# Reshaping a nanobody against a bAvd-like domain

The nanobody covered a mostly helical face of a bacterial bAvd-like domain-containing protein, together with a loop near that protein's N-terminus. This surface mixed charged side chains with hydrophobic and aromatic ones. All structures and binding outcomes here came from computer prediction, not from measurement.

Target sequence: MKNFLSTPPPEGFEAPLIHVFCDFYKKIYFISQKIPKRDRFGIFAKIENICLEIINLIIAASLEIKINKFPILTSARIKIETLKRLIRITYELNVIERKKYLNLESDLQEISKMTNGWIKYLK

Starting nanobody: QVQLVESGGGSVQPGESLRLSCQASGRPISDLYVAWYRQAPGKQRELVARIFFPSTTQYGDSAWGRFTISRDNTRNTVYLQMTSLNVEDTAVYYCNGLFSTPDGPGLGTMYWGRGTQVTVSS

Residues are numbered sequentially along each chain, without an antibody numbering scheme. Every mutation was made in the binder, and each design was compared with its parent sequence, the best found up to that point.

## The CDR3 rim and the CDR2 polar patch

The grip of the D103E, G106I variant was predicted to be far looser than that of the starting sequence. In CDR3, Asp103 had rested against target Tyr121, while Gly106 had grazed target Glu14, Ala15 and Pro16. The variant could not be placed reliably, and neither mutation could be blamed alone.

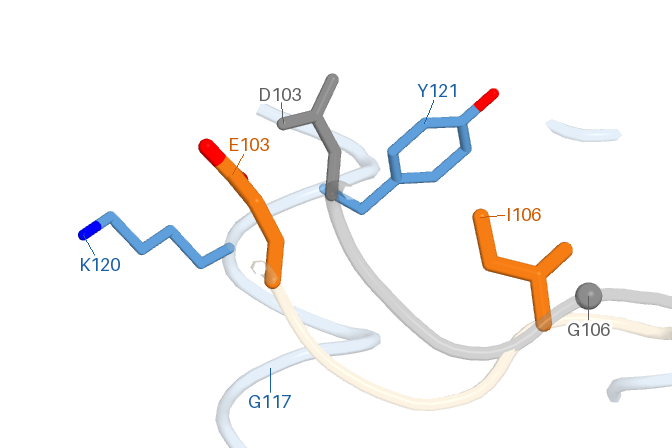
G106I and D103E near target Gly117, Lys120 and Tyr121, with old side chains gray, new ones orange and target residues blue. Each close-up shows one of several predicted models, with close polar atoms joined by dashes; the discussion ignores those that don't recur across predictions.

With Q58I and G104V, predicted affinity fell sharply. Gln58 in CDR2 had hydrogen-bonded to target Asp107 and the backbone of target Val20, whereas Gly104 in CDR3 had only brushed target Tyr121. Isoleucine's side chain cannot form such bonds, which may be why no dependable complex emerged.

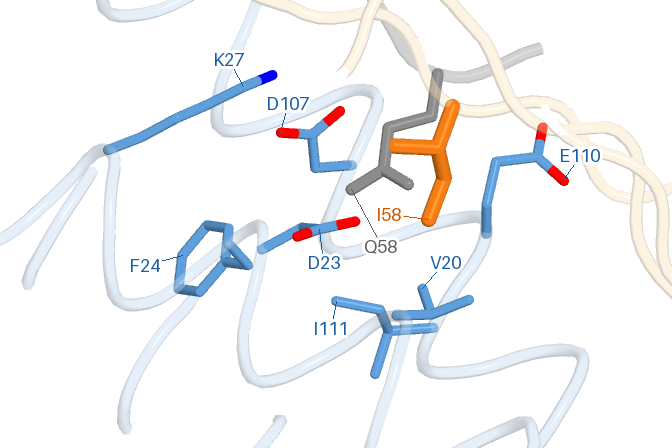
Q58I among target Val20, Asp23, Lys27 and Asp107.

The binder was next altered by Q58F alone, and its modelled grip loosened greatly. No convincing binding position remained. A bulky, nonpolar ring probably suited this polar patch poorly, since it displaced the hydrogen-bonding amide of Gln58.

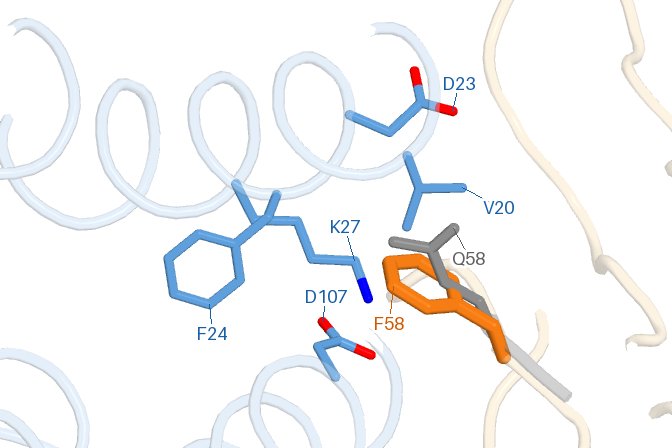
Q58F beside target Val20, Asp23, Phe24, Lys27 and Asp107.

## CDR3 along the target's N-terminal loop

When L98V, L107Y and G108L were applied, predicted binding dropped steeply. Leu98 had lain against target Pro16 and His19, Leu107 against target Phe13, and Gly108 had shared a backbone hydrogen bond with target Glu14. All these CDR3 contacts were disturbed at once, and the placement became too uncertain to separate their effects.

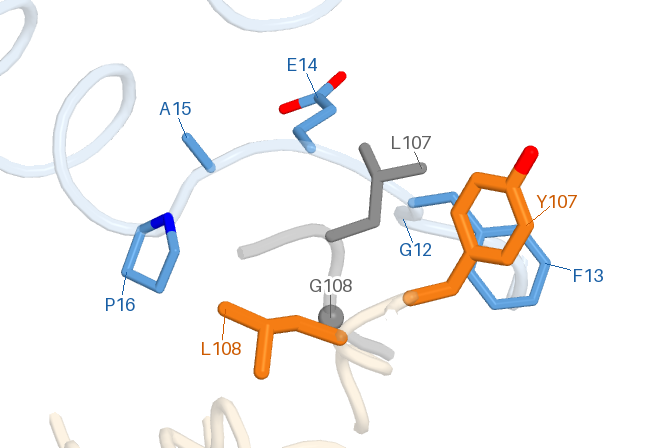
G108L and L107Y, laid onto the parent's pose, by target Phe13, Glu14, Ala15 and Pro16.

Put simply, Y33N, F53L and G108R made the binder stick far less tightly in the prediction. Tyr33 in CDR1 had covered target Pro16 and Met114, while Phe53 in CDR2 had no steady partner. No trustworthy complex formed, and replacement of Gly108 was a suspect shared with the previous design.

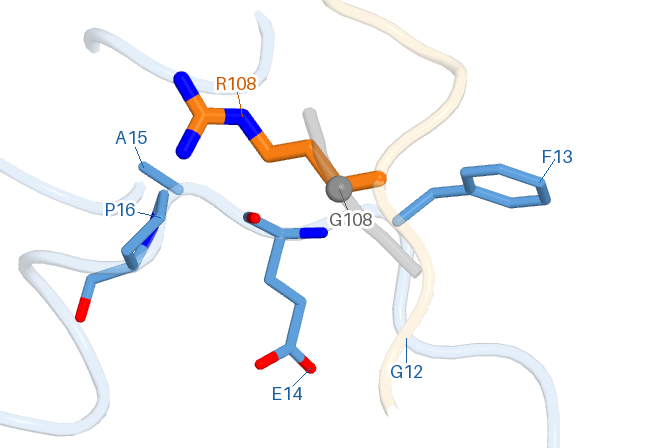
G108R, laid onto the parent's pose, by target Phe13, Glu14, Ala15 and Pro16.

The D103I, L107F variant had a tighter predicted grip. Ile103 still met target Tyr121 and Phe107 still met target Phe13, although binder Pro105 lost contact with target Trp118. With no new partners to explain the gain, a better nonpolar match to those aromatic rings was only a plausible reading. Both mutations entered the parent sequence.

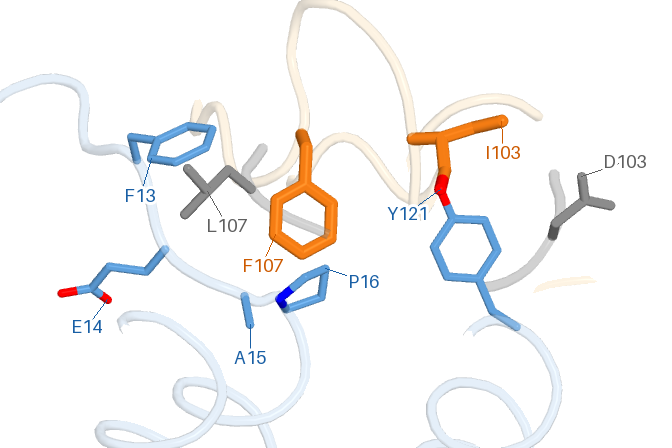
L107F and D103I with target Phe13, Pro16 and Tyr121.

With T57N and M110L, expected affinity decreased. Thr57 in CDR2 had skimmed target Ser106, and the Asn57 backbone now hydrogen-bonded to it. Leu110 in CDR3 kept methionine's contact with target His19 and added a backbone bond to target Gly12. The contacts did not explain the loss, a reminder that extra hydrogen bonds need not improve a design.

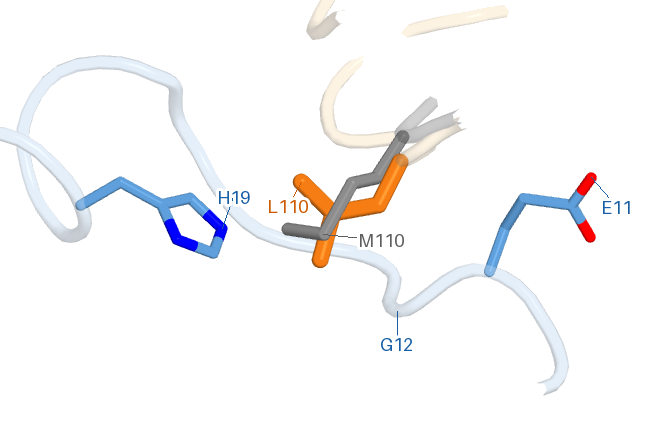
M110L near target Glu11, Gly12 and His19.

## Around target Val20 and Asp23

The binder was altered by F52L, which loosened its computed grip. Phe52 in CDR2 had spanned target Val20 and Glu110. Leucine kept Glu110 and touched target Met114 but gave up Val20, while binder Thr56 settled against Glu110. The broad aromatic ring apparently filled this site better.

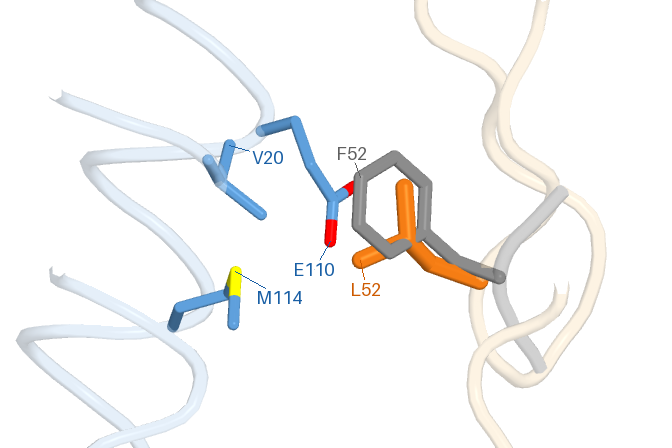
F52L among target Val20, Glu110 and Met114.

Applying Y33R, R50L and Y59N sent predicted binding far down. In CDR2, Arg50 had leaned on target Val20 and formed a salt bridge with target Asp23, and the Tyr59 backbone had bonded to target Lys27 and Asn103. Losing the charge pair was a plausible cause, but Tyr33's contacts were also at stake, and the model offered no reliable arrangement to inspect.

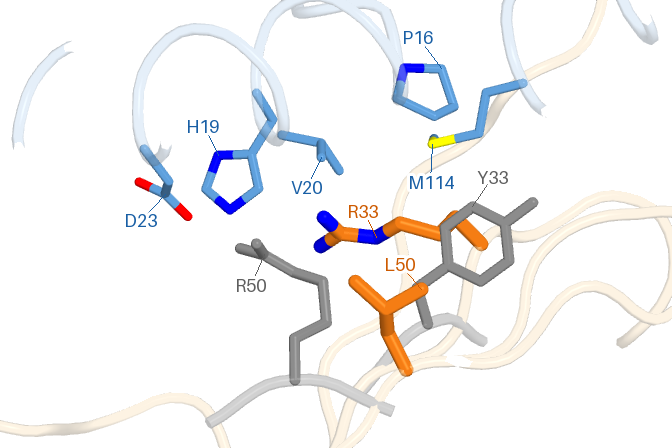
Y33R and R50L near target Pro16, Val20, Asp23 and Met114.

G108M alone was predicted to make the binder stick much less tightly, leaving its position unresolved. This isolated the CDR3 glycine that bonded to the backbone of target Glu14. Glycine permits close approach and unusual backbone angles, and either property might explain why larger residues fared badly here.

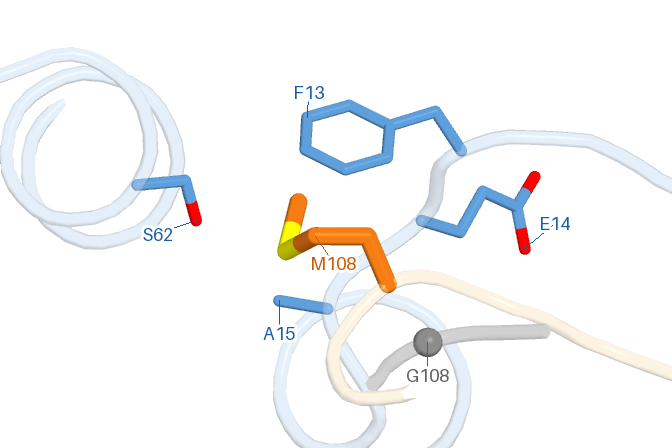
G108M by target Phe13, Glu14, Ala15 and Ser62.

The R50K, T57D, Y111H variant's modelled grip was far looser, with no credible docking. Lysine kept Arg50's charge but lacked its flat, branched tip for engaging target Asp23. However, Thr57 near target Ser106 and CDR3's Tyr111 against target Glu11 changed too, so the cause stayed open.

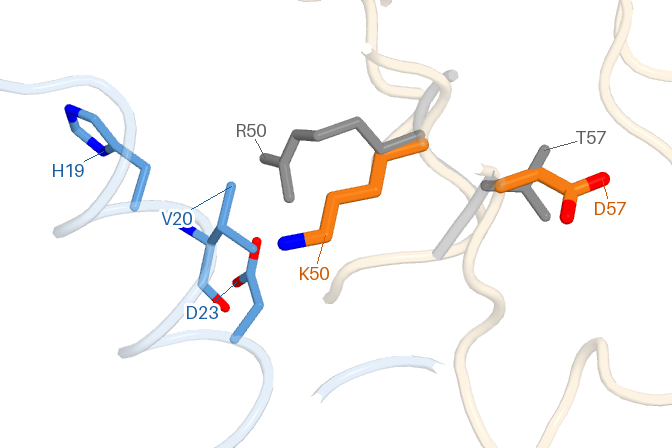
R50K and T57D, laid onto the parent's pose, with target His19, Val20 and Asp23.

With R50Y and L98V, predicted affinity again fell heavily, and the binder's placement was uncertain. Tyrosine could not supply the salt bridge to target Asp23, and valine shortened the side chain reaching toward target Pro16 and His19. Every design replacing Arg50 had fared badly, though always alongside other mutations.

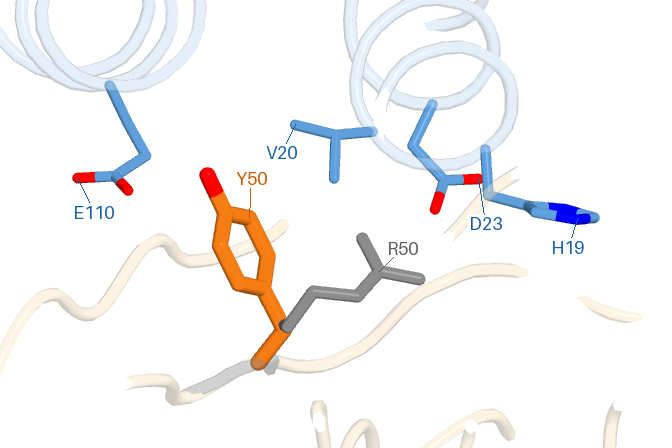
R50Y, laid onto the parent's pose, near target His19, Val20, Asp23 and Glu110.

## The patch by target Lys27 and Asp107

The binder was altered by Q58D, F107I and G108K, and its expected grip slackened greatly. Asp58 would have brought negative charge near target Asp23 and Asp107. The design also removed the binder's ring against target Phe13 and the sensitive Gly108, so its lack of a settled position had several possible causes.

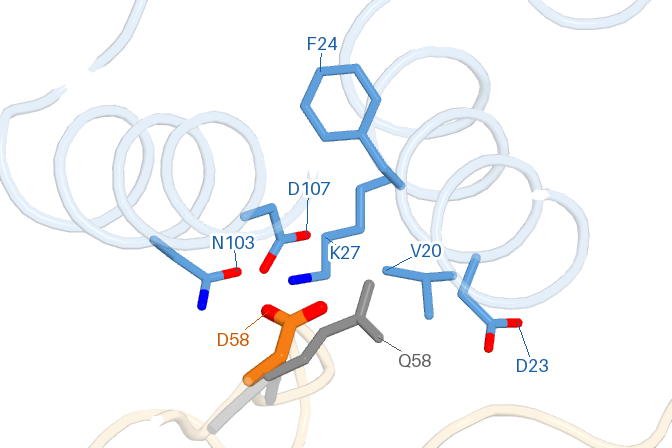
Q58D, laid onto the parent's pose, among target Asp23, Lys27, Asn103 and Asp107.

When Q58S was applied, predicted binding went up. Serine gave up glutamine's bond to the target Val20 backbone but hydrogen-bonded to target Lys27, Asn103 and Asp107. The binder shifted: its Tyr37 gained a bond to target His19, its Thr56 traded a bond to target Glu110 for contact with target Ser106, and its Arg50 left target Val20. A small, neutral hydroxyl seemed to fit where nonpolar or acidic residues had not. Q58S joined the parent sequence.

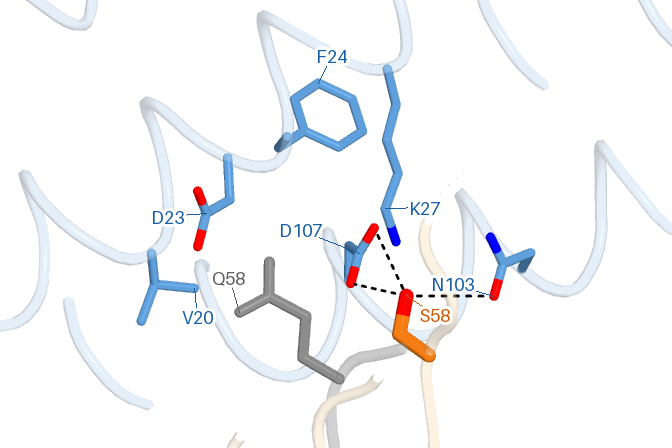
Q58S among target Val20, Lys27, Asn103 and Asp107.

## The face around target Met114 and Trp118

F52D, L98Y and G106F made the binder stick less tightly in the model. The pose moved, with Tyr98 reaching target Pro16, Val20 and Met114, and Phe106 reaching target Ser62 and Trp118, while binder Tyr33 lost Met114. Asp52 replaced the ring on target Val20 and put like charge beside target Glu110. That repulsion may have outweighed the added packing.

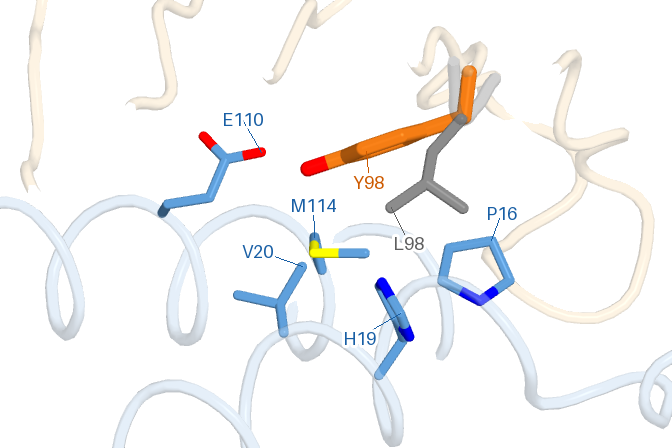
L98Y among target Pro16, His19, Val20 and Met114.

The D31S, G104Y variant's predicted grip was about the same as before. Position 31 in CDR1 had no steady target contact with either residue. Tyr104 lay against target Tyr121, which glycine had merely grazed, and binder Phe107 gained target Trp118. These additions brought no evident benefit, so the parent sequence was kept.

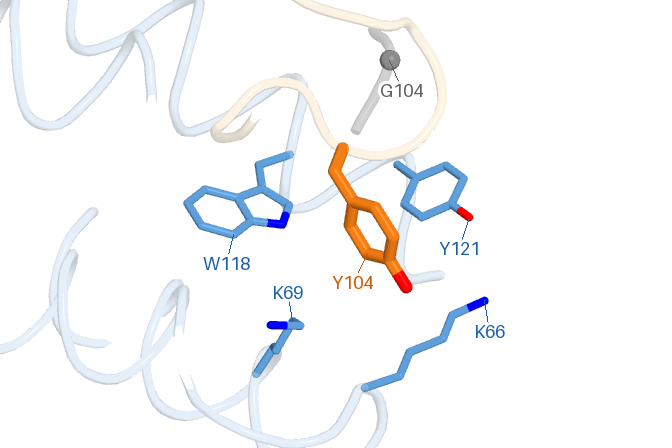
G104Y near target Trp118 and Tyr121, with the old binder laid onto the new pose.

With Y33V, I103S and F107W, expected affinity increased. In the parent's shifted pose, Phe107 had only skirted the target, whereas Trp107 nestled against target Ala15, Pro16 and Trp118. Val33 gave up tyrosine's contact with target Met114, and Ser103, replacing a marginal isoleucine contact, had no steady partner. Elsewhere, binder Ser100 met Met114, Arg50 regained target Val20, and Thr56 recovered its bond to target Glu110. The large indole was a likely contributor, though it was never tested alone. All three mutations were carried forward.

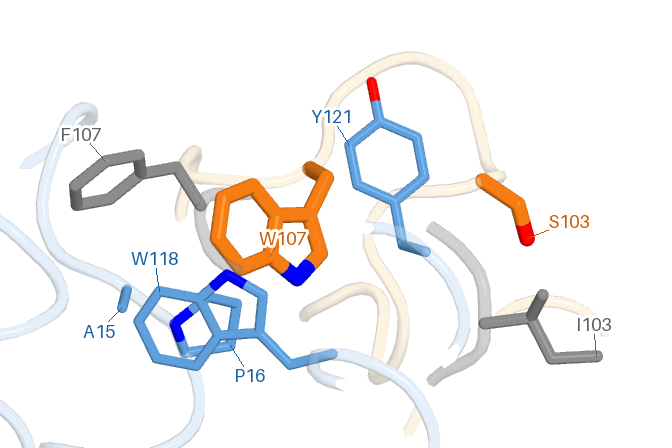
F107W and I103S with target Ala15, Pro16, Trp118 and Tyr121, the old binder laid onto the new pose.

The binder was then altered by V33R, which loosened its predicted grip. Where valine had made no steady contact, arginine touched target Met114 and formed a salt bridge with target Glu110. But the pose shifted, binder Thr56 lost its hold on Glu110, and binder Ser100 lost Met114. The new salt bridge apparently did not repay the contacts it displaced.

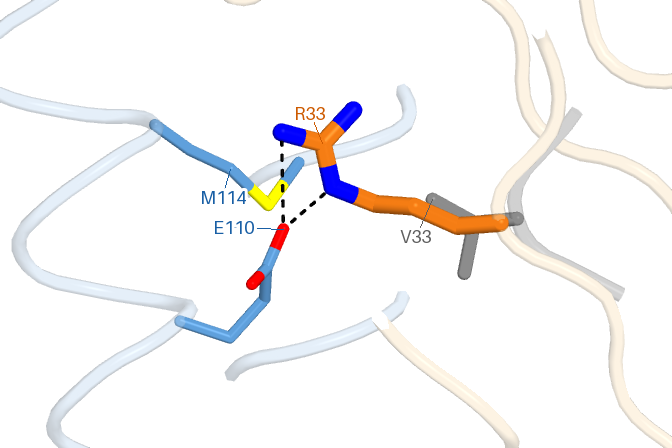
V33R beside target Glu110 and Met114.

## What this target wants from a binder

The best design carried Y33V, Q58S, D103S and L107W. It was predicted to bind far better than the starting nanobody, with a confidently modelled interface.

Final sequence: QVQLVESGGGSVQPGESLRLSCQASGRPISDLVVAWYRQAPGKQRELVARIFFPSTTSYGDSAWGRFTISRDNTRNTVYLQMTSLNVEDTAVYYCNGLFSTPSGPGWGTMYWGRGTQVTVSS

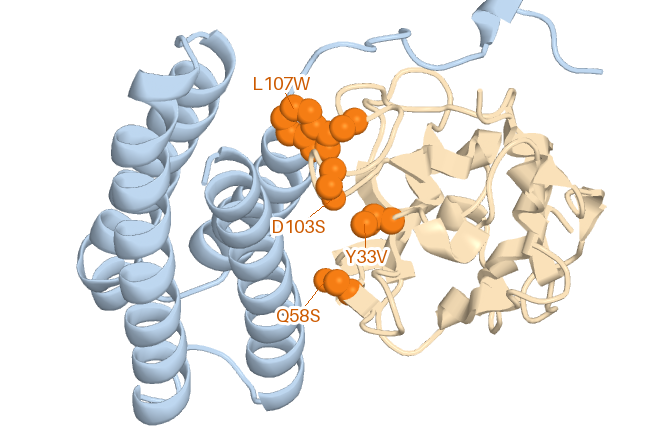
The final complex, with the target pale blue, the binder pale orange and side chains differing from the start as orange spheres.

The predictions favored a polar core in CDR2: arginine at binder position 50 for target Asp23, and a small, neutral hydroxyl at 58 for target Lys27, Asn103 and Asp107. Beside these, they preferred phenylalanine at 52 over target Val20 and retained Thr56 against target Glu110. Untested framework residues added support, with Tyr37 and Leu47 at target Asp23, and Asp61 and Trp64 at target Lys100.

In CDR3, they favored a large aromatic at 107, filling the space by target Ala15, Pro16 and Trp118, and glycine at 108. Leu98 on target Pro16 and Met110 on target His19 were retained, while positions 33 and 103 tolerated small residues without steady contacts.

The predictions argued against nonpolar residues at 58, arginine at 33 and larger side chains at 108. Less directly, they discouraged losing Arg50 or placing acids at 52 or 58, close to the target's own carboxylates.